User: How does this starting minibinder sit on its target, a reverse transcriptase zinc-binding domain-containing protein from Mucor lusitanicus?

Target: MAQRNLKHAASDRCTLCNEIEDAPHLLIKCVHKLDVWDSSFKEFLSYPKSADPQQIYSSIMRFKLNQCYLYHHDLHITIYDFFATIMRTIWRHHYRQFYDLIPFDAIQACRHIRTELLRLSSLRSLSH

Binder: MSRSEFEKKIMKKAKKEMKKASSSSDEEKAMEKLMNEIMEYFGGDDPDEMVELFLKIFKLFNQ

In silico complex, binder last:
């Protein structure tokens, strides 16, 4: 099994939506990945509720979320924790398709993001 | 190239590209280039390290 993402997938089309695959597409622009970002924004972030996919993409790519805050005031996480968790989860679920033969599932990815954010919040509240 | 050297190179490039950007489209294209360079360096097996570098860039631009 290829260790890097080099075999056929890295330089070719996305197996989910058939668009050309590069890093921005793999993590954000793919319609299946945007579903994860959109759902997570709606669940956790004070972000425009009717933002379309291009607005979401632009906000991520330009890091222009200065006025956003997490809805859950009791969560002990930062906006940076939020973004990092989503990116890590998308990456892992993307590569699970090839290493573990588990199809990418935006709903499952969102559940894992929620679980991980709660875990991080608990760890942050215990930082002594 | 070592991880430390790559990180210094990419952070310097990020600063330079963002100073040159004159529109929102320029900013997006600059970030797209940086993401592709970072993914090429780390490959598919190091999501934690790759994401850490993305966060450093994110913090740089949200001063």
């Amino acid at each position: 099994m290829a260790q890097r993402n080099l075999k056929h997938a890295a330089s070719d089309r996305c197996t989910l939506c058939n668009e050309i695959e590069d890093a921005p597409h793999l993590l954000i622009k793919c319609v299946h990945k945007l579903d994860v970002w959109d759902s997570s924004f709606k669940e956790f972030l004070s972000y425009p509720k009717s933002a379309d996919p291009q607005q979401i993409y632009s906000s991520i790519m330009r890091f222009k979320l200065n006025q956003c805050y997490l809805y859950h005031h009791d969560l002990h996480i930062t906006i940076y924790d939020f973004f990092a968790t989503i990116m890590r989860t998308i990456w892992r679920h993307h590569y699970r398709q090839f290493y573990d033969l588990i199809p990418f599932d935006a709903i499952q990815a969102c559940r894992h993001i929620r679980t991980e954010l709660l875990r991080l919040s608990s760890l942050r509240s215990l930082s002594h | 190239m070592s991880r430390s050297e790559f990180e210094k190179k990419i952070m310097k490039k990020a600063k330079k590209e963002m100073k040159k950007a004159s529109s929102s489209s320029d900013e997006e294209k600059a970030m797209e280039k940086l993401m592709n360079e970072i993914m090429e360096y780390f490959g598919g097996d190091d999501p934690d390290e790759m994401v850490e570098l993305f966060l450093k860039i994110f913090k740089l631009f949200n001063q």

Advisor: Its second and third helices cover a largely hydrophobic target surface that includes A23, L27, M61, F63, M87 and W91. Binder E27, E32 and D48 form salt bridges with target R62, K29 and R88/R92, respectively. All structures and binding effects here are computed predictions, not measurements.

User: Taking this as the template, what do binder substitutions G44R and F58A do?

Advisor: Loop residue G44 only grazes the target, while F58 in helix 3 rests against target F63 and Y80. The mutant scores about level with the template. R44 reaches target Y95 and A58 keeps only F63, so the effects may cancel.

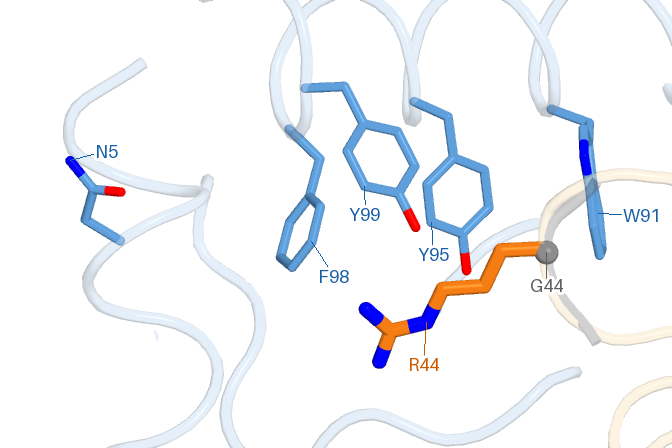
G44R near target W91, Y95 and Y99, with the old side chain gray, the new one orange and target residues blue. Only one of the repeated predictions is pictured each time, with dashes for its possible hydrogen bonds; the text goes by what most predictions agree on, which may be fewer bonds.

User: And G44R alone?

Advisor: The glycine merely brushes target R4, W91 and Y95. This mutant is predicted to bind more tightly and becomes the template. Arginine lies against target W91, Y95 and Y99, probably covering rings that glycine cannot. By inference, F58A offset that gain.

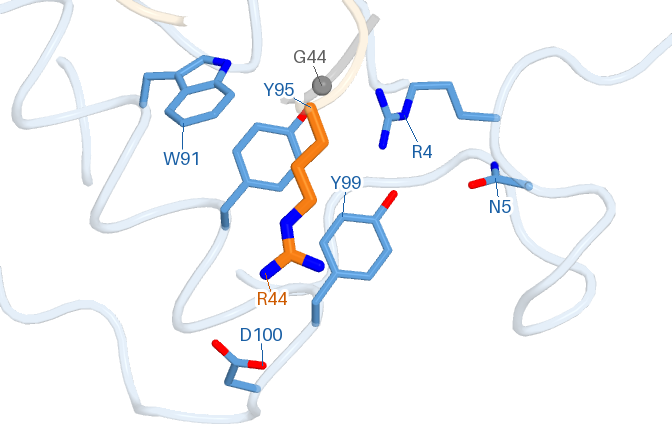
G44R with target W91, Y95 and Y99.

User: What about M39Q with V51Q?

Advisor: M39 in helix 2 touches target A23, L26 and L27; V51 in helix 3 touches A84, M87 and R88. The predicted loss is large. The glutamines hydrogen-bond to target Y95 and T85 but give up L26, L27 and M87. Burying polar amides here is probably costly.

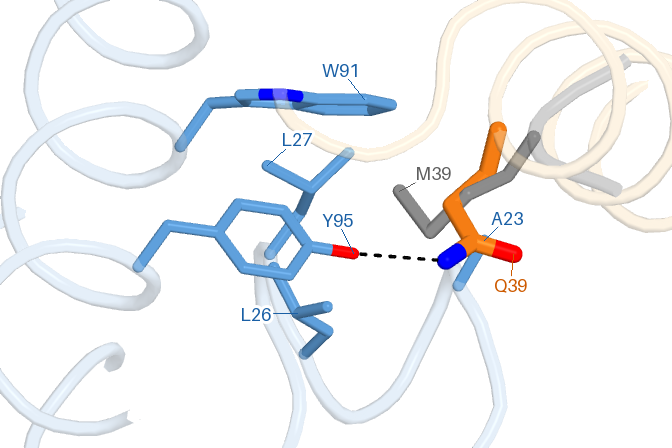
M39Q with target A23, L26, L27 and Y95.

User: How do F58H and N62D fare?

Advisor: F58 contacts target F63 and M87, while N62 touches F63 and hydrogen-bonds to target R62's backbone. The pair scores below the template. H58 hydrogen-bonds to target I60's backbone and D62 to Y80, which may not repay the added polarity beside a hydrophobic patch.

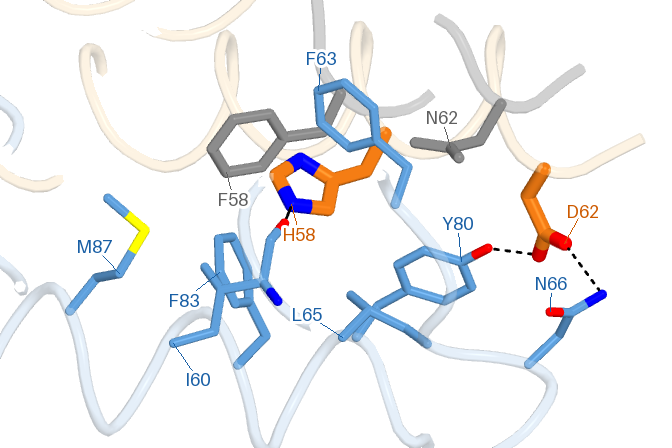
F58H and N62D with target I60, F63 and Y80.

User: Suppose M39Q comes with S24E?

Advisor: S24 in helix 2 touches target R62, and M39 sits against A23, L26 and L27. The mutant is predicted to bind more weakly. E24 gains a salt bridge with R62, but Q39 again leaves both leucines, making it the likelier culprit.

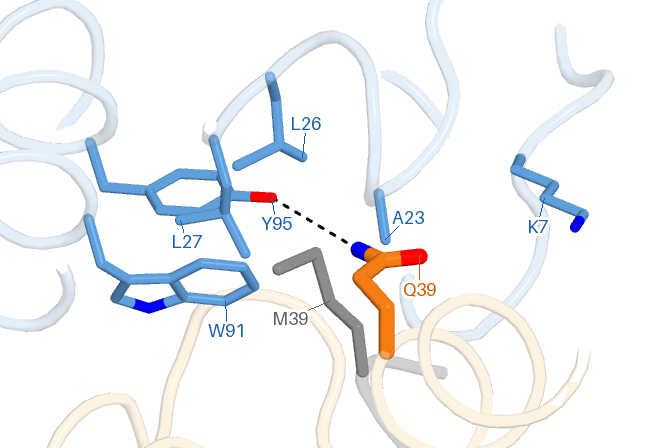
M39Q with target L26, L27, W91 and Y95.

User: What happens with M31A and R44K?

Advisor: M31 in helix 2 meets target M61, and R44 covers W91, Y95 and Y99. Together the substitutions are predicted to destabilize the complex. The binder shifts, A31 touches target F63 instead, and K44 loses W91. Alanine may be too small to brace the helix.

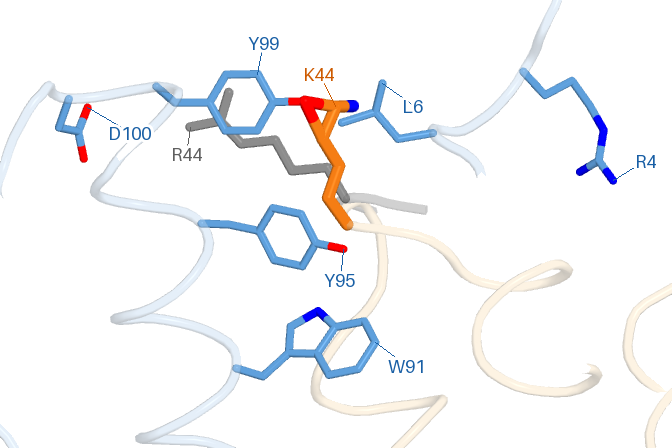
R44K with target W91, Y95 and Y99.

User: And D48S?

Advisor: D48 in helix 3 forms salt bridges with target R88 and R92. Predicted binding is essentially unchanged, although serine hardly reaches either arginine. Competition from water may leave those bridges worth little.

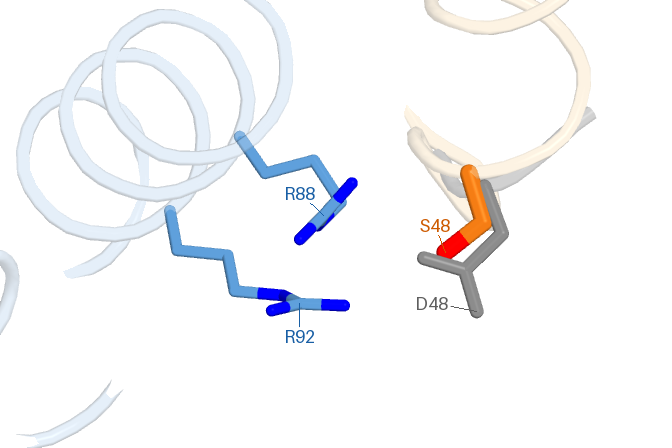
D48S with target R88 and R92.

User: What does K59L do?

Advisor: K59 in helix 3 leans on target Y80. The substitution brings a predicted loss. Leucine still touches Y80, so the contacts offer no clear explanation.

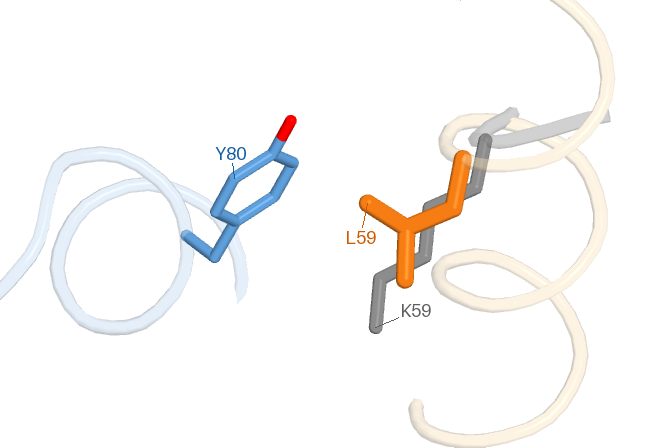
K59L with target Y80.

User: How about P47H?

Advisor: P47 in helix 3 rests on target W91. The mutant scores below the template. Histidine keeps that contact while binder R44 loses it; proline's compact, rigid ring may simply fit better.

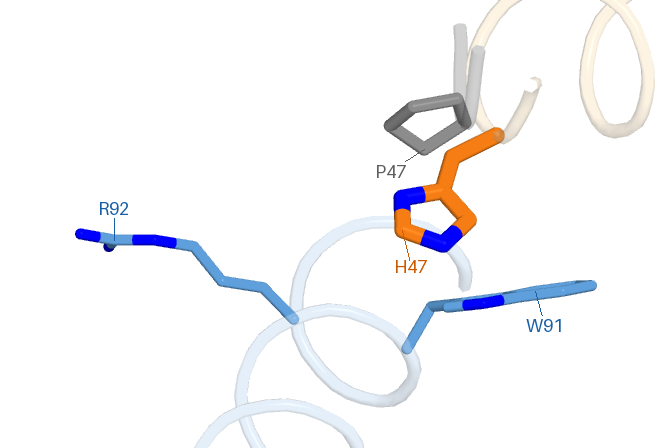
P47H with target W91 and R92.

User: And M39V with G43R?

Advisor: M39 contacts target A23, L26 and L27, while loop residue G43 skims W91. There is no clear predicted change. V39 touches A23 and W91, and R43 finds no lasting partner. Valine also leaves the leucines, so glutamine's trouble may be its polarity.

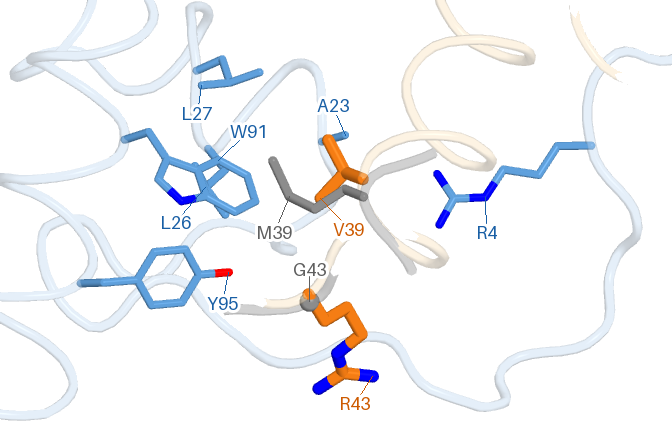
M39V and G43R with target A23, L26, L27 and W91.

User: What about R44E with K59Q?

Advisor: R44 lies along target W91, Y95 and Y99, and K59 against Y80. The mutant roughly ties with the template. E44 keeps both its tyrosines and hydrogen-bonds to Y99, while Q59 retains Y80.

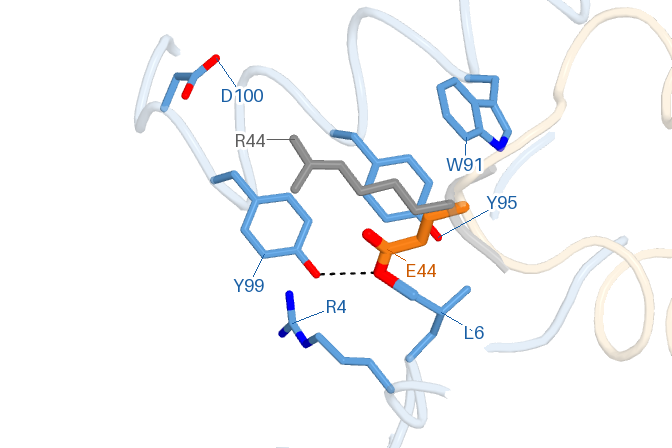
R44E with target Y95 and Y99.

User: And R44E alone?

Advisor: Giving up the arginine on those three target rings leaves predicted binding about the same. Glutamate touches target R4, Y95 and Y99, again hydrogen-bonding to Y99. Reach seems to matter more than charge here, and K59Q appears tolerated.

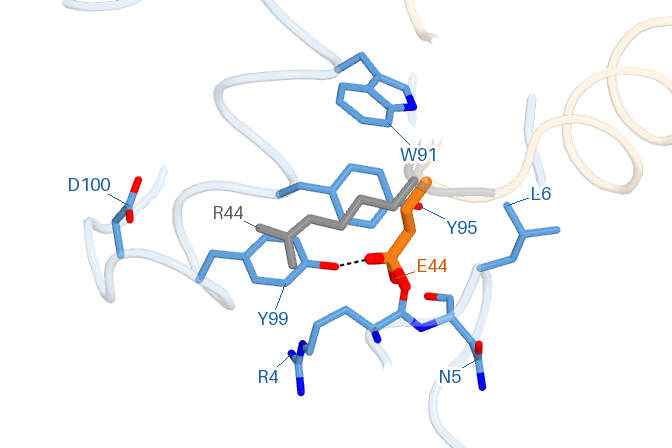
R44E with target R4, Y95 and Y99.

User: What do M31I and F58I do?

Advisor: M31 touches target M61, and F58 touches F63 and M87. The pair is predicted to stabilize the complex and is carried into the template. Both isoleucines meet M61, I58 keeps F63, and binder L55 gains M87. Branched hydrophobic side chains may fit more snugly, though neither earns separate credit.

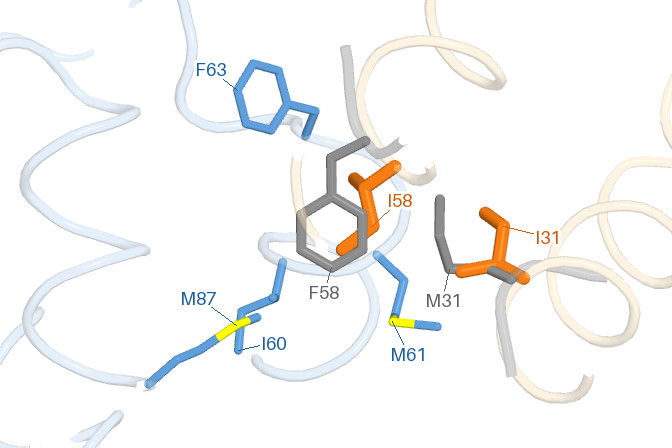
M31I and F58I with target M61, F63 and M87.

User: How about E28I with F54I?

Advisor: E28 in helix 2 contacts target Y57, and F54 in helix 3 contacts L27. The mutant scores above the template and replaces it. I28 settles against target M61, while I54 has only fleeting contact with L27 and M87. More hydrophobic cover for M61 is a plausible reason, but the effects are not separated.

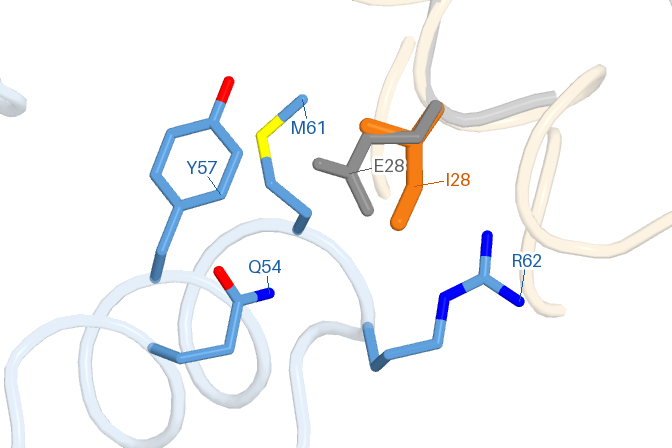
E28I with target Y57 and M61.

User: And P47Y with K59Y?

Advisor: P47 sits on target W91, and K59 now touches F63. Predicted binding is weaker. Y47 spreads over target R88, W91 and R92, and Y59 over F63 and Y80, while binder D48 loses its bridge to R92. The bulky rings may crowd the interface.

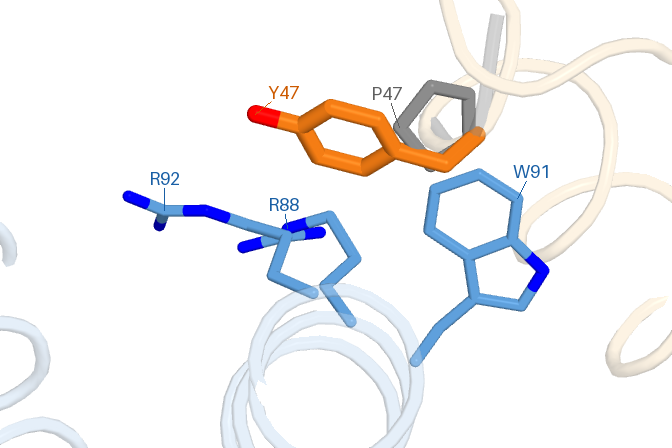
P47Y with target R88, W91 and R92.

User: What about R44K alone?

Advisor: In this template, R44 contacts target Y95 and Y99. The mutant scores about the same, with lysine touching and hydrogen-bonding to Y99. That casts suspicion on M31A for the earlier loss, although the template differed.

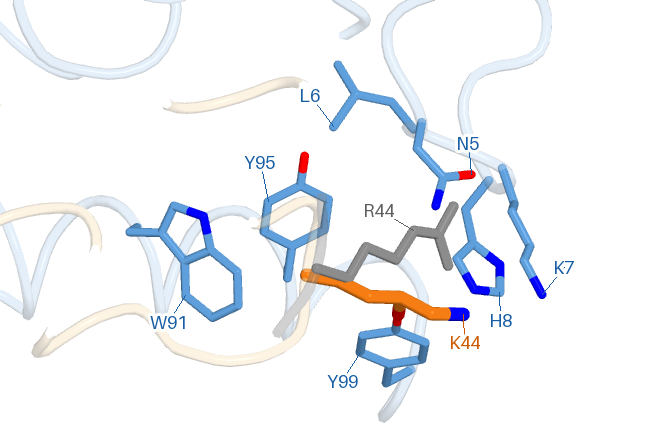
R44K with target Y95 and Y99.

User: How do E32Q and K59E fare?

Advisor: E32 in helix 2 touches target P24, hydrogen-bonds to Y57 and forms a salt bridge with K29; K59 touches F63. The result is a predicted loss. Q32 lacks the salt bridge, E59 moves to target L65, and binder I58 loses F63. Either substitution could be responsible.

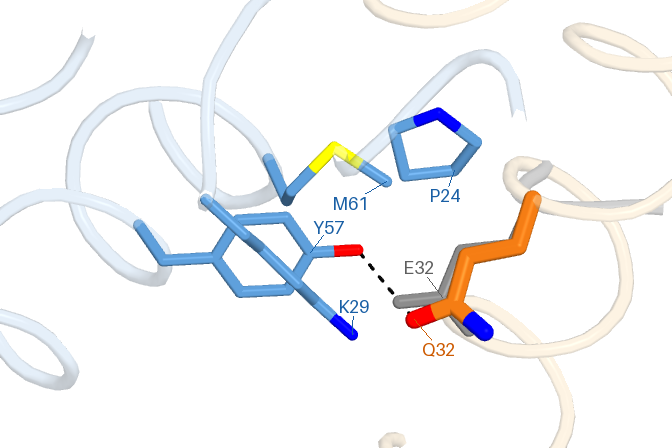
E32Q with target P24, K29 and Y57.

User: And R44Q?

Advisor: R44 rests against target Y95 and Y99. Predicted binding holds steady. Glutamine touches W91 and both tyrosines and hydrogen-bonds to Y99, again suggesting that positive charge is dispensable.

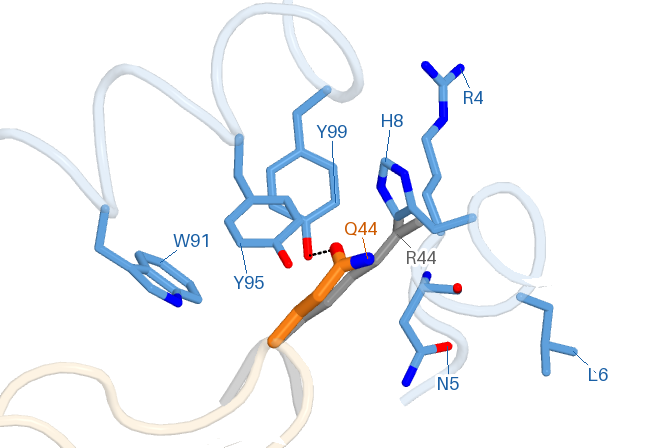
R44Q with target W91, Y95 and Y99.

User: Which design is best overall?

Advisor: The template carrying E28I, M31I, G44R, F54I and F58I scores far above the start, with a confidently predicted interface.

Final binder: MSRSEFEKKIMKKAKKEMKKASSSSDEIKAIEKLMNEIMEYFGRDDPDEMVELILKIIKLFNQ

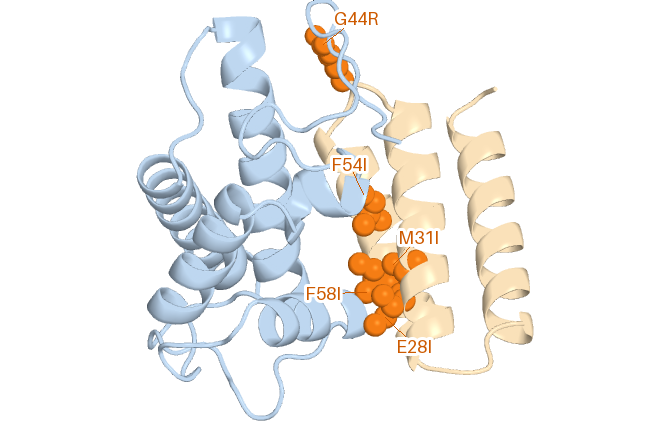
The final complex, with the target pale blue, the binder pale orange and side chains that differ from the start as orange spheres.

User: So what does this target want from a binder?

Advisor: The predictions favor hydrophobic cover for target M61 and F63, supplied by isoleucines at binder positions 28, 31 and 58. They also favor nonpolar residues at 39, near target A23, and 51, near A84 and M87. That evidence comes from paired substitutions. Binder M35, M50 and L55 complete the hydrophobic face but are untested.

Position 44 gives the clearest individual predicted gain: it wants a side chain that reaches target Y95 and Y99, with arginine, lysine, glutamate and glutamine about equal. Proline suits 47 against target W91, and lysine or glutamine suits 59. Binder E32 looks worth keeping opposite target K29, whereas D48's salt bridges appear optional.

The predictions disfavor histidine at 47 and leucine at 59. Less certainly, they argue against tyrosines at those positions, alanine at 31 or 58, and polar residues at 39, 51 or 58, even when these add hydrogen bonds.